Client: Which surface of the target does this nanobody cover? The target is a DUF4286 domain-containing protein, possibly just one domain of it.

Target sequence: MYIYNVTINVEEEVHDKWLSWMKETHIPDMLATGKFTGAKMCKVIIEEEMGGVTYSVQYSTPNKETLDVYYKDDADKLRQEANKLFAGKFVAFRTELEVIGEAVLTPAKK

Starting nanobody: QVQLVESGGGLVQAEGSLRLSCLVSGDSLSKSYLGWYRQAPGKQREFVARIDPDGSTYYADSVRGRFTISKDNSKKTLYLQMGSLQPEDTAVYYCRLFTPPSYWGQGTQVTVSS

Computed backbone of the complex, before any changes:
Amino acid sequence: MYIYNVTINVEEEVHDKWLSWMKETHIPDMLATGKFTGAKMCKVIIEEEMGGVTYSVQYSTPNKETLDVYYKDDADKLRQEANKLFAGKFVAFRTELEVIGEAVLTPAKK
Amino acid sequence: QVQLVESGGGLVQAEGSLRLSCLVSGDSLSKSYLGWYRQAPGKQREFVARIDPDGSTYYADSVRGRFTISKDNSKKTLYLQMGSLQPEDTAVYYCRLFTPPSYWGQGTQVTVSS
Repeated sequence: MYIYNVTINVEEEVHDKWLSWMKETHIPDMLATGKFTGAKMCKVIIEEEMGGVTYSVQYSTPNKETLDVYYKDDADKLRQEANKLFAGKFVAFRTELEVIGEAVLTPAKK
Repeated sequence: QVQLVESGGGLVQAEGSLRLSCLVSGDSLSKSYLGWYRQAPGKQREFVARIDPDGSTYYADSVRGRFTISKDNSKKTLYLQMGSLQPEDTAVYYCRLFTPPSYWGQGTQVTVSS
């Protein structure tokens, strides 16, 4: 399993509009491509945040091949939609992660 | 290690010009998102300009047409050419290398007298 991680710094002046658009439009559109099985959006906690607000969005995908199909077929379109609305108001950093292990506590059965 | 060092600040008359420089050590300028921010007394730090790896430039509305961001990859230097300066442009100016987390310079003071 792979994770397509996108770290975004968004300028304060568009933050609320961008955040609503991310949750209500962009993440749903990313999932609608059929290349991702889930998404987790996290705010990056910075004690003294200067120059925008930083988020990490982690999209789960089954393998590298599926992620490569996303790049080929979908990525340009989705990035263009973001730029139509927010060009110059955010910066995005993209990182590919391979899951090589996971450990969880077994929850108490209730 | 990445370090950013601003220079070129000072006192200037209204309608004057000033060029700020930011020397970026320790990383490649050509692949980096780089920008300028400013902070006036009693205000939050605000965006001024950004230059992207593909050469695209972006400006705050308050400086568009008066300020020009540029870079020289061979000198590892980011520039801000400031023209038609007004007293409201008085601030400490910071350069920023966009990384998670970003690197910031220590700032250079620009004071515009009326």

Consultant: It covers a patch of strands and the adjoining loops. The target's strands contribute N9 and the hydrophobic F90, V91 and F93, while its loops supply E11, M50, G51, A87 and G88. Numbering runs sequentially along each chain, with no antibody scheme. All structures and binding changes here come from a computational model, and none is measured.

Client: The first round makes P100V in the binder's CDR3. What happens?

Consultant: The variant is expected to be a much stronger binder, and it becomes the running best. Proline lies against the target's F93, whereas valine settles against its T54. Valine offers a branched hydrophobic side chain and frees the backbone from proline's ring, so the loop plausibly fits the strands better.

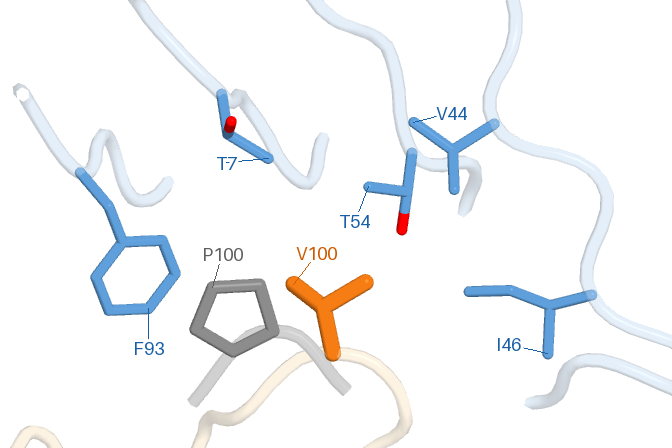
P100V near the target's T7, V44, I46, T54 and F93, with the old side chain gray, the new one orange and target residues blue. Here and below, any dashes link polar atoms that lie close in one sampled model; the text counts only contacts that most of the models share.

Client: What about Y33K in CDR1, Y58D in CDR2 and F98H in CDR3, all together?

Consultant: They are predicted to destabilize the complex severely and are dropped. In the running best, the binder's Y33 rests on the target's V91 and F93, Y58 on A87 and G88, and F98 on V91. The variant has no reliable placement, so its contacts are unknown. Charged or polar groups probably suit these nonpolar spots poorly, though no single edit can be blamed.

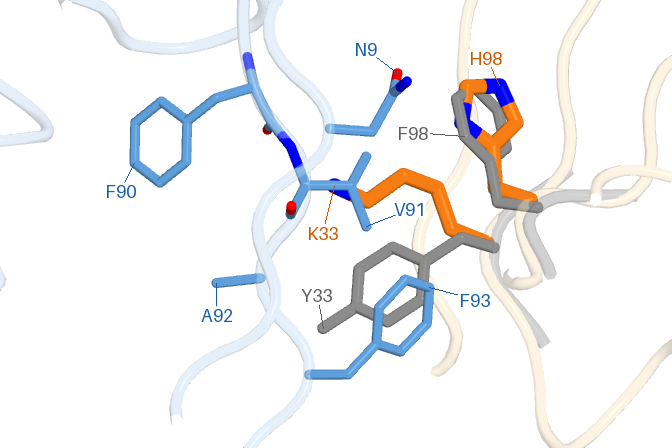
Y33K and F98H overlaid on the earlier pose, beside the target's N9, F90, V91, A92 and F93.

Client: And L29F in CDR1 with T57I in CDR2 and F98Y in CDR3?

Consultant: This set is predicted to improve binding, and all three edits join P100V in the running best. The binder's positions 29 and 57 have no consistent contact with the target before or after. At 98, tyrosine adds a hydroxyl and leans on the target's V91 just as phenylalanine does. These contacts don't explain the gain, and the credit belongs to the set.

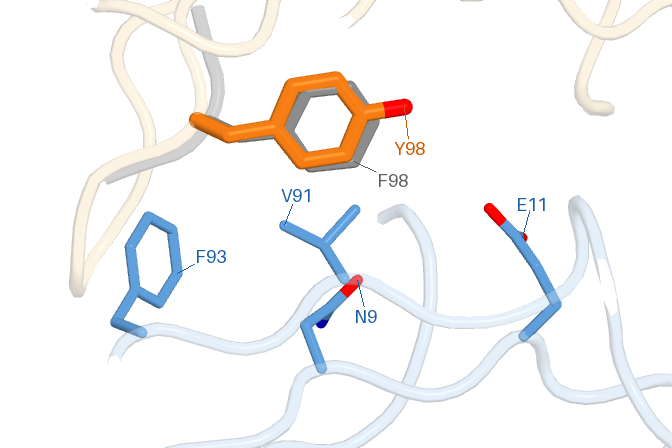
F98Y with the target's N9, E11, V91 and F93.

Client: How does S28T in CDR1 fare?

Consultant: Predicted affinity is essentially unchanged, so S28 stays. Neither serine nor threonine engages the target steadily, which probably leaves the extra methyl group with little to do.

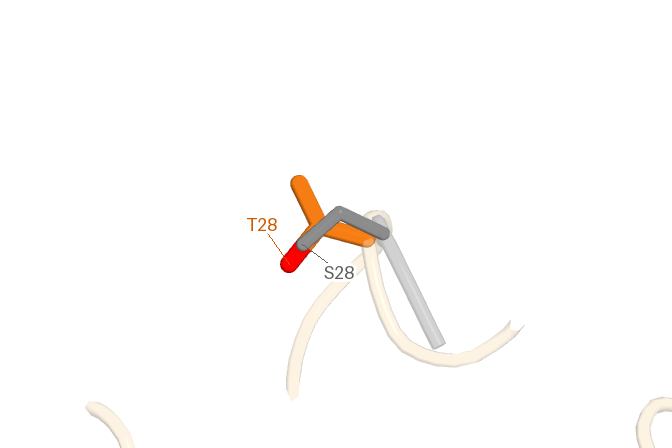
S28T, with no target residue near enough to be drawn.

Client: What does R96Y in CDR3 do?

Consultant: It is expected to reduce affinity sharply and is not kept. The binder's R96 hydrogen-bonds to the target's N9 and to the backbone of G51, and also lies against that glycine. With tyrosine, the model finds no dependable arrangement of the complex. A rigid ring presumably cannot replace arginine's flexible reach and its several hydrogen-bond donors.

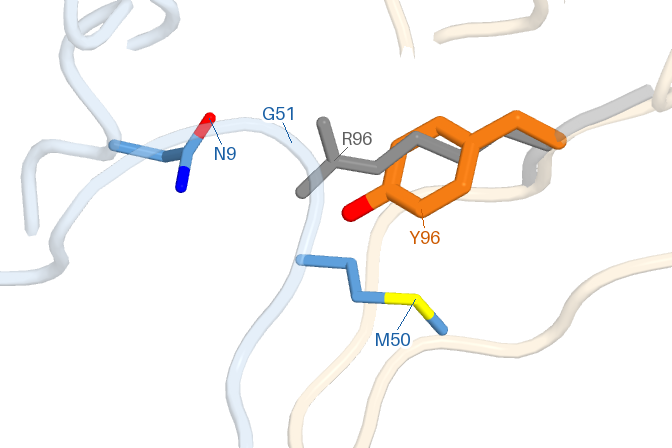
R96Y superimposed on the earlier pose, with the target's N9, M50 and G51.

Client: Suppose Y33M in CDR1 comes with R96S and Y98L in CDR3.

Consultant: The result is expected to be a far weaker binder, so the running best stands. The edits remove both of the binder's rings on the target's V91 and shorten the side chain that reaches N9 and G51. How the variant would sit is uncertain, and any of these losses could contribute.

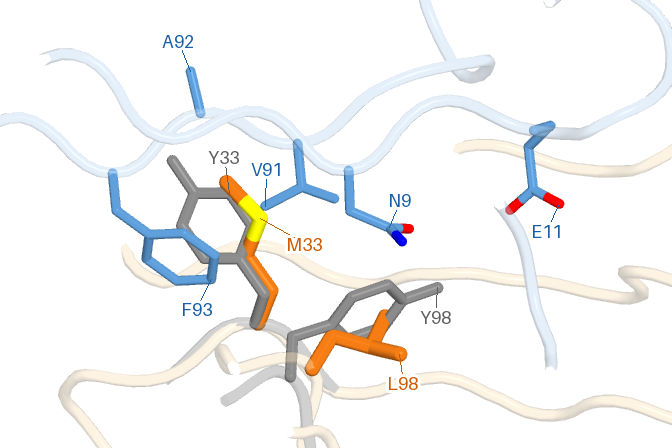
Y33M and Y98L placed on the earlier pose, near the target's N9, E11, V91, A92 and F93.

Client: What comes of T99S in CDR3?

Consultant: The complex is predicted to be about as stable as before, and T99 is retained. Threonine has no regular partner on the target, and serine only grazes F93. The hydrogen bond from the binder's R96 to the target's N9 also disappears, which suggests that this bond alone does not account for arginine's value.

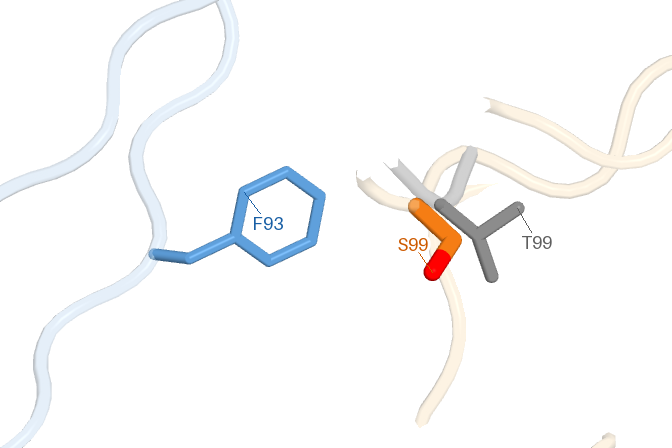
T99S next to the target's F93.

Client: And Y58F in CDR2?

Consultant: It is predicted to leave binding much the same, so the running best keeps Y58. Both rings cover the target's A87 and G88. Glycine has no side chain, which lets a flat ring approach the backbone closely, and the tyrosine hydroxyl appears dispensable.

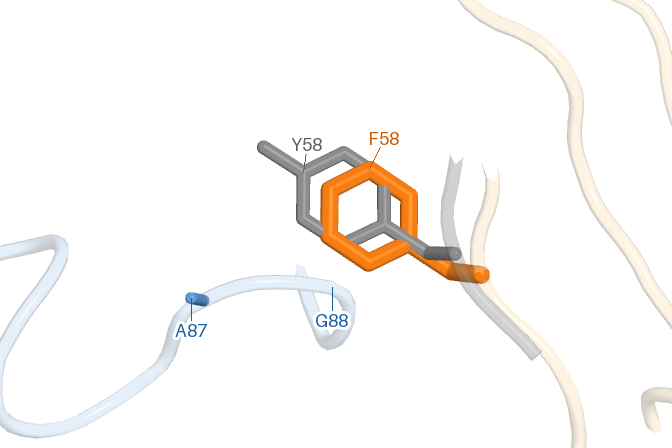
Y58F beside the target's A87 and G88.

Client: How about Y98A in CDR3?

Consultant: That edit is predicted to impair binding badly and is discarded. Tyrosine sits against the target's V91, while the alanine variant cannot be positioned with confidence. Since both phenylalanine and tyrosine make that contact, a lone methyl group is probably too small to fill the space.

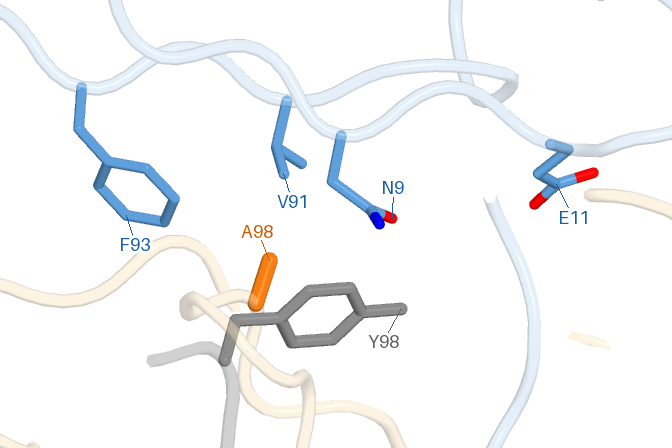
Y98A with the target's N9, E11, V91 and F93.

Client: What is the effect of R50L in CDR2?

Consultant: Affinity is expected to be greatly reduced, so R50 stays. The binder's arginine runs along the target's G88 and V91 and donates a hydrogen bond to the backbone of F90. Leucine keeps the V91 contact but loses the rest. Hydrophobic contact alone seems insufficient here without the length and the polar tip.

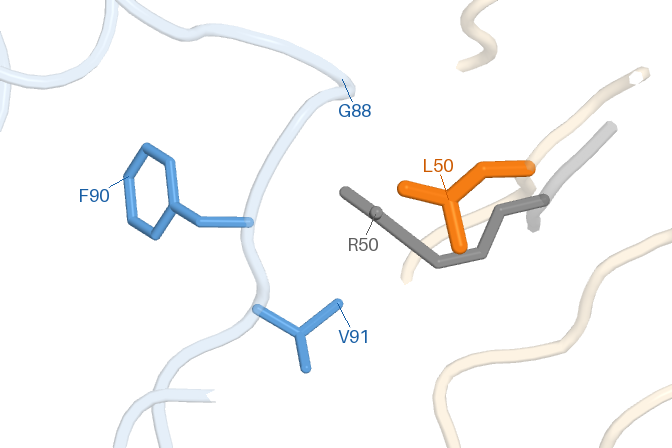
R50L near the target's G88, F90 and V91.

Client: And R50S at the same position?

Consultant: Serine is predicted to destabilize the complex heavily, and it is set aside too. No trustworthy pose emerges. Serine can donate a hydrogen bond, but it is probably too short to reach the target's F90 backbone or cover G88 and V91 as arginine does.

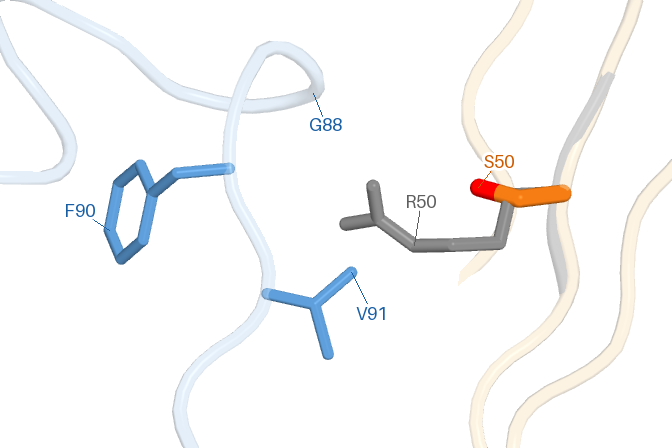
R50S overlaid on the earlier pose, with the target's G88, F90 and V91.

Client: What if R50Q and Y58K in CDR2 are combined with P101L in CDR3?

Consultant: Together they are predicted to impair binding greatly, and none is carried forward. In the running best, the binder's R50 and Y58 share the target's loop around G88, while P101 touches I46. The variant's binding geometry is unresolved. Given the other replacements of R50, the shorter, neutral glutamine is a reasonable suspect, but the lost ring or the altered CDR3 backbone could also matter.

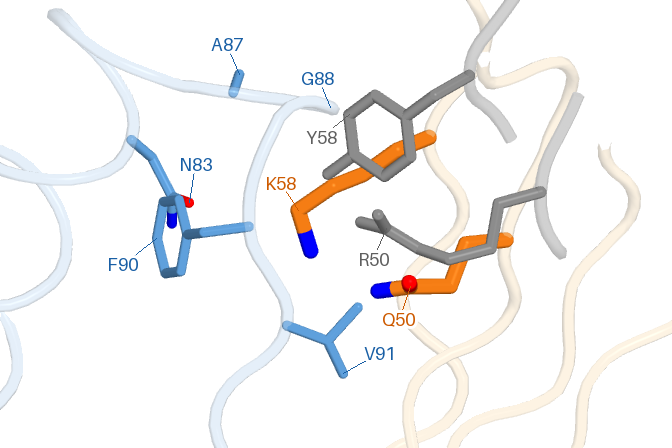
R50Q and Y58K with the target's N83, A87, G88, F90 and V91.

Client: How do Y33R in CDR1, Y58D in CDR2 and Y98D in CDR3 fare as a group?

Consultant: A much weaker binder is expected, and the running best is unchanged. Tyrosines that cover the target's V91, F93, A87 and G88 all become charged residues, and the model cannot settle on a pose. Burying charge against nonpolar groups costs hydration, a likely explanation for the group as a whole.

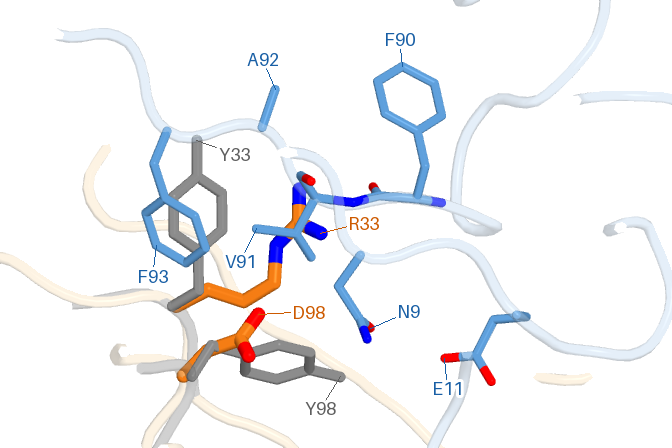
Y33R and Y98D superimposed on the earlier pose, near the target's N9, E11, F90, V91, A92 and F93.

Client: What does Y33M in CDR1 do by itself?

Consultant: Even alone it is expected to reduce affinity steeply, so Y33 remains. Tyrosine spans the target's V91 and F93, whereas the methionine variant has no convincing placement. Methionine is hydrophobic too, so the position seems to need something more specific to tyrosine, perhaps its broad, rigid ring.

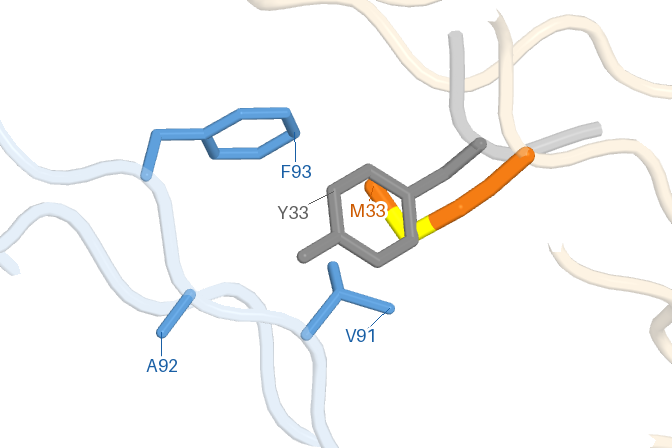
Y33M beside the target's V91, A92 and F93.

Client: And R96V, Y98E and P101W, all in CDR3?

Consultant: The combination is predicted to destabilize the complex drastically and is not adopted. Valine lacks the donors that arginine offers the target's N9 and G51, glutamate replaces the ring on V91 with a charge, and tryptophan is much bulkier than the proline against I46. With the pose in doubt and the edits made together, their shares cannot be separated.

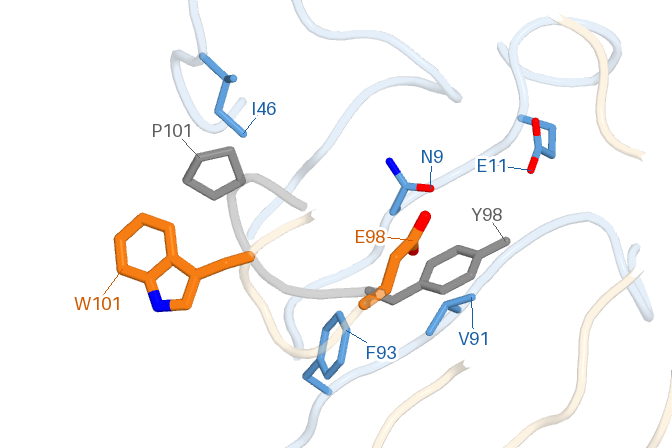
P101W and Y98E placed on the earlier pose, with the target's N9, E11, I46, V91 and F93.

Client: What happens with Y58D in CDR2 plus R96F and Y98M in CDR3?

Consultant: Binding is predicted to be severely impaired, and these edits are left out. The binder gives up its rings on the target's A87, G88 and V91, along with arginine's hydrogen bonds to N9 and G51, and no credible pose takes their place. That agrees with the single replacements at 96 and 98, without showing which edit matters most.

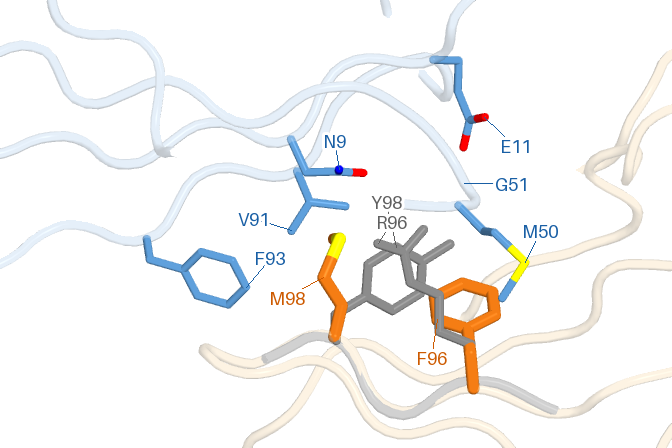
Y98M and R96F overlaid on the earlier pose, near the target's N9, E11, M50, G51, V91 and F93.

Client: Which design is best overall?

Consultant: The one carrying L29F, T57I, F98Y and P100V. It is expected to be a much stronger binder than the start, although its predicted interface is only moderately certain.

Final nanobody: QVQLVESGGGLVQAEGSLRLSCLVSGDSFSKSYLGWYRQAPGKQREFVARIDPDGSIYYADSVRGRFTISKDNSKKTLYLQMGSLQPEDTAVYYCRLYTVPSYWGQGTQVTVSS

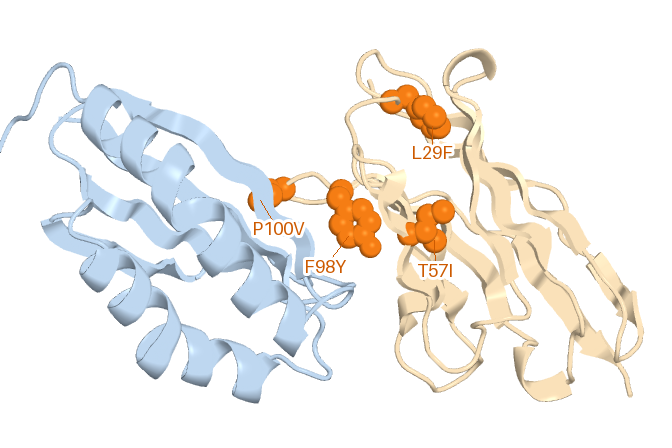
The whole final complex, with the target pale blue, the binder pale orange and side chains that differ from the start as orange spheres.

Client: So what does this target want from a binder?

Consultant: The predictions favor aromatic cover for the target's V91 and F93, supplied by the binder's Y33 and Y98, with V100 lying against T54 and F93. They favor long hydrogen-bond donors on either side: the binder's R50 for the target's F90 backbone, and R96 for N9 and the G51 backbone. At binder position 58, tyrosine and phenylalanine serve equally over A87 and G88.

The binder's framework also takes part, with Y37 hydrogen-bonding to the target's E11, and R45 and W104 against M50, though no round tests those positions. Conservative swaps at binder positions 28 and 99 make little predicted difference. The predictions argue against replacing either R50 or R96, putting methionine at 33 or shrinking 98 to alanine. Charges at the aromatic positions also look unfavorable, though that evidence comes only from combined edits.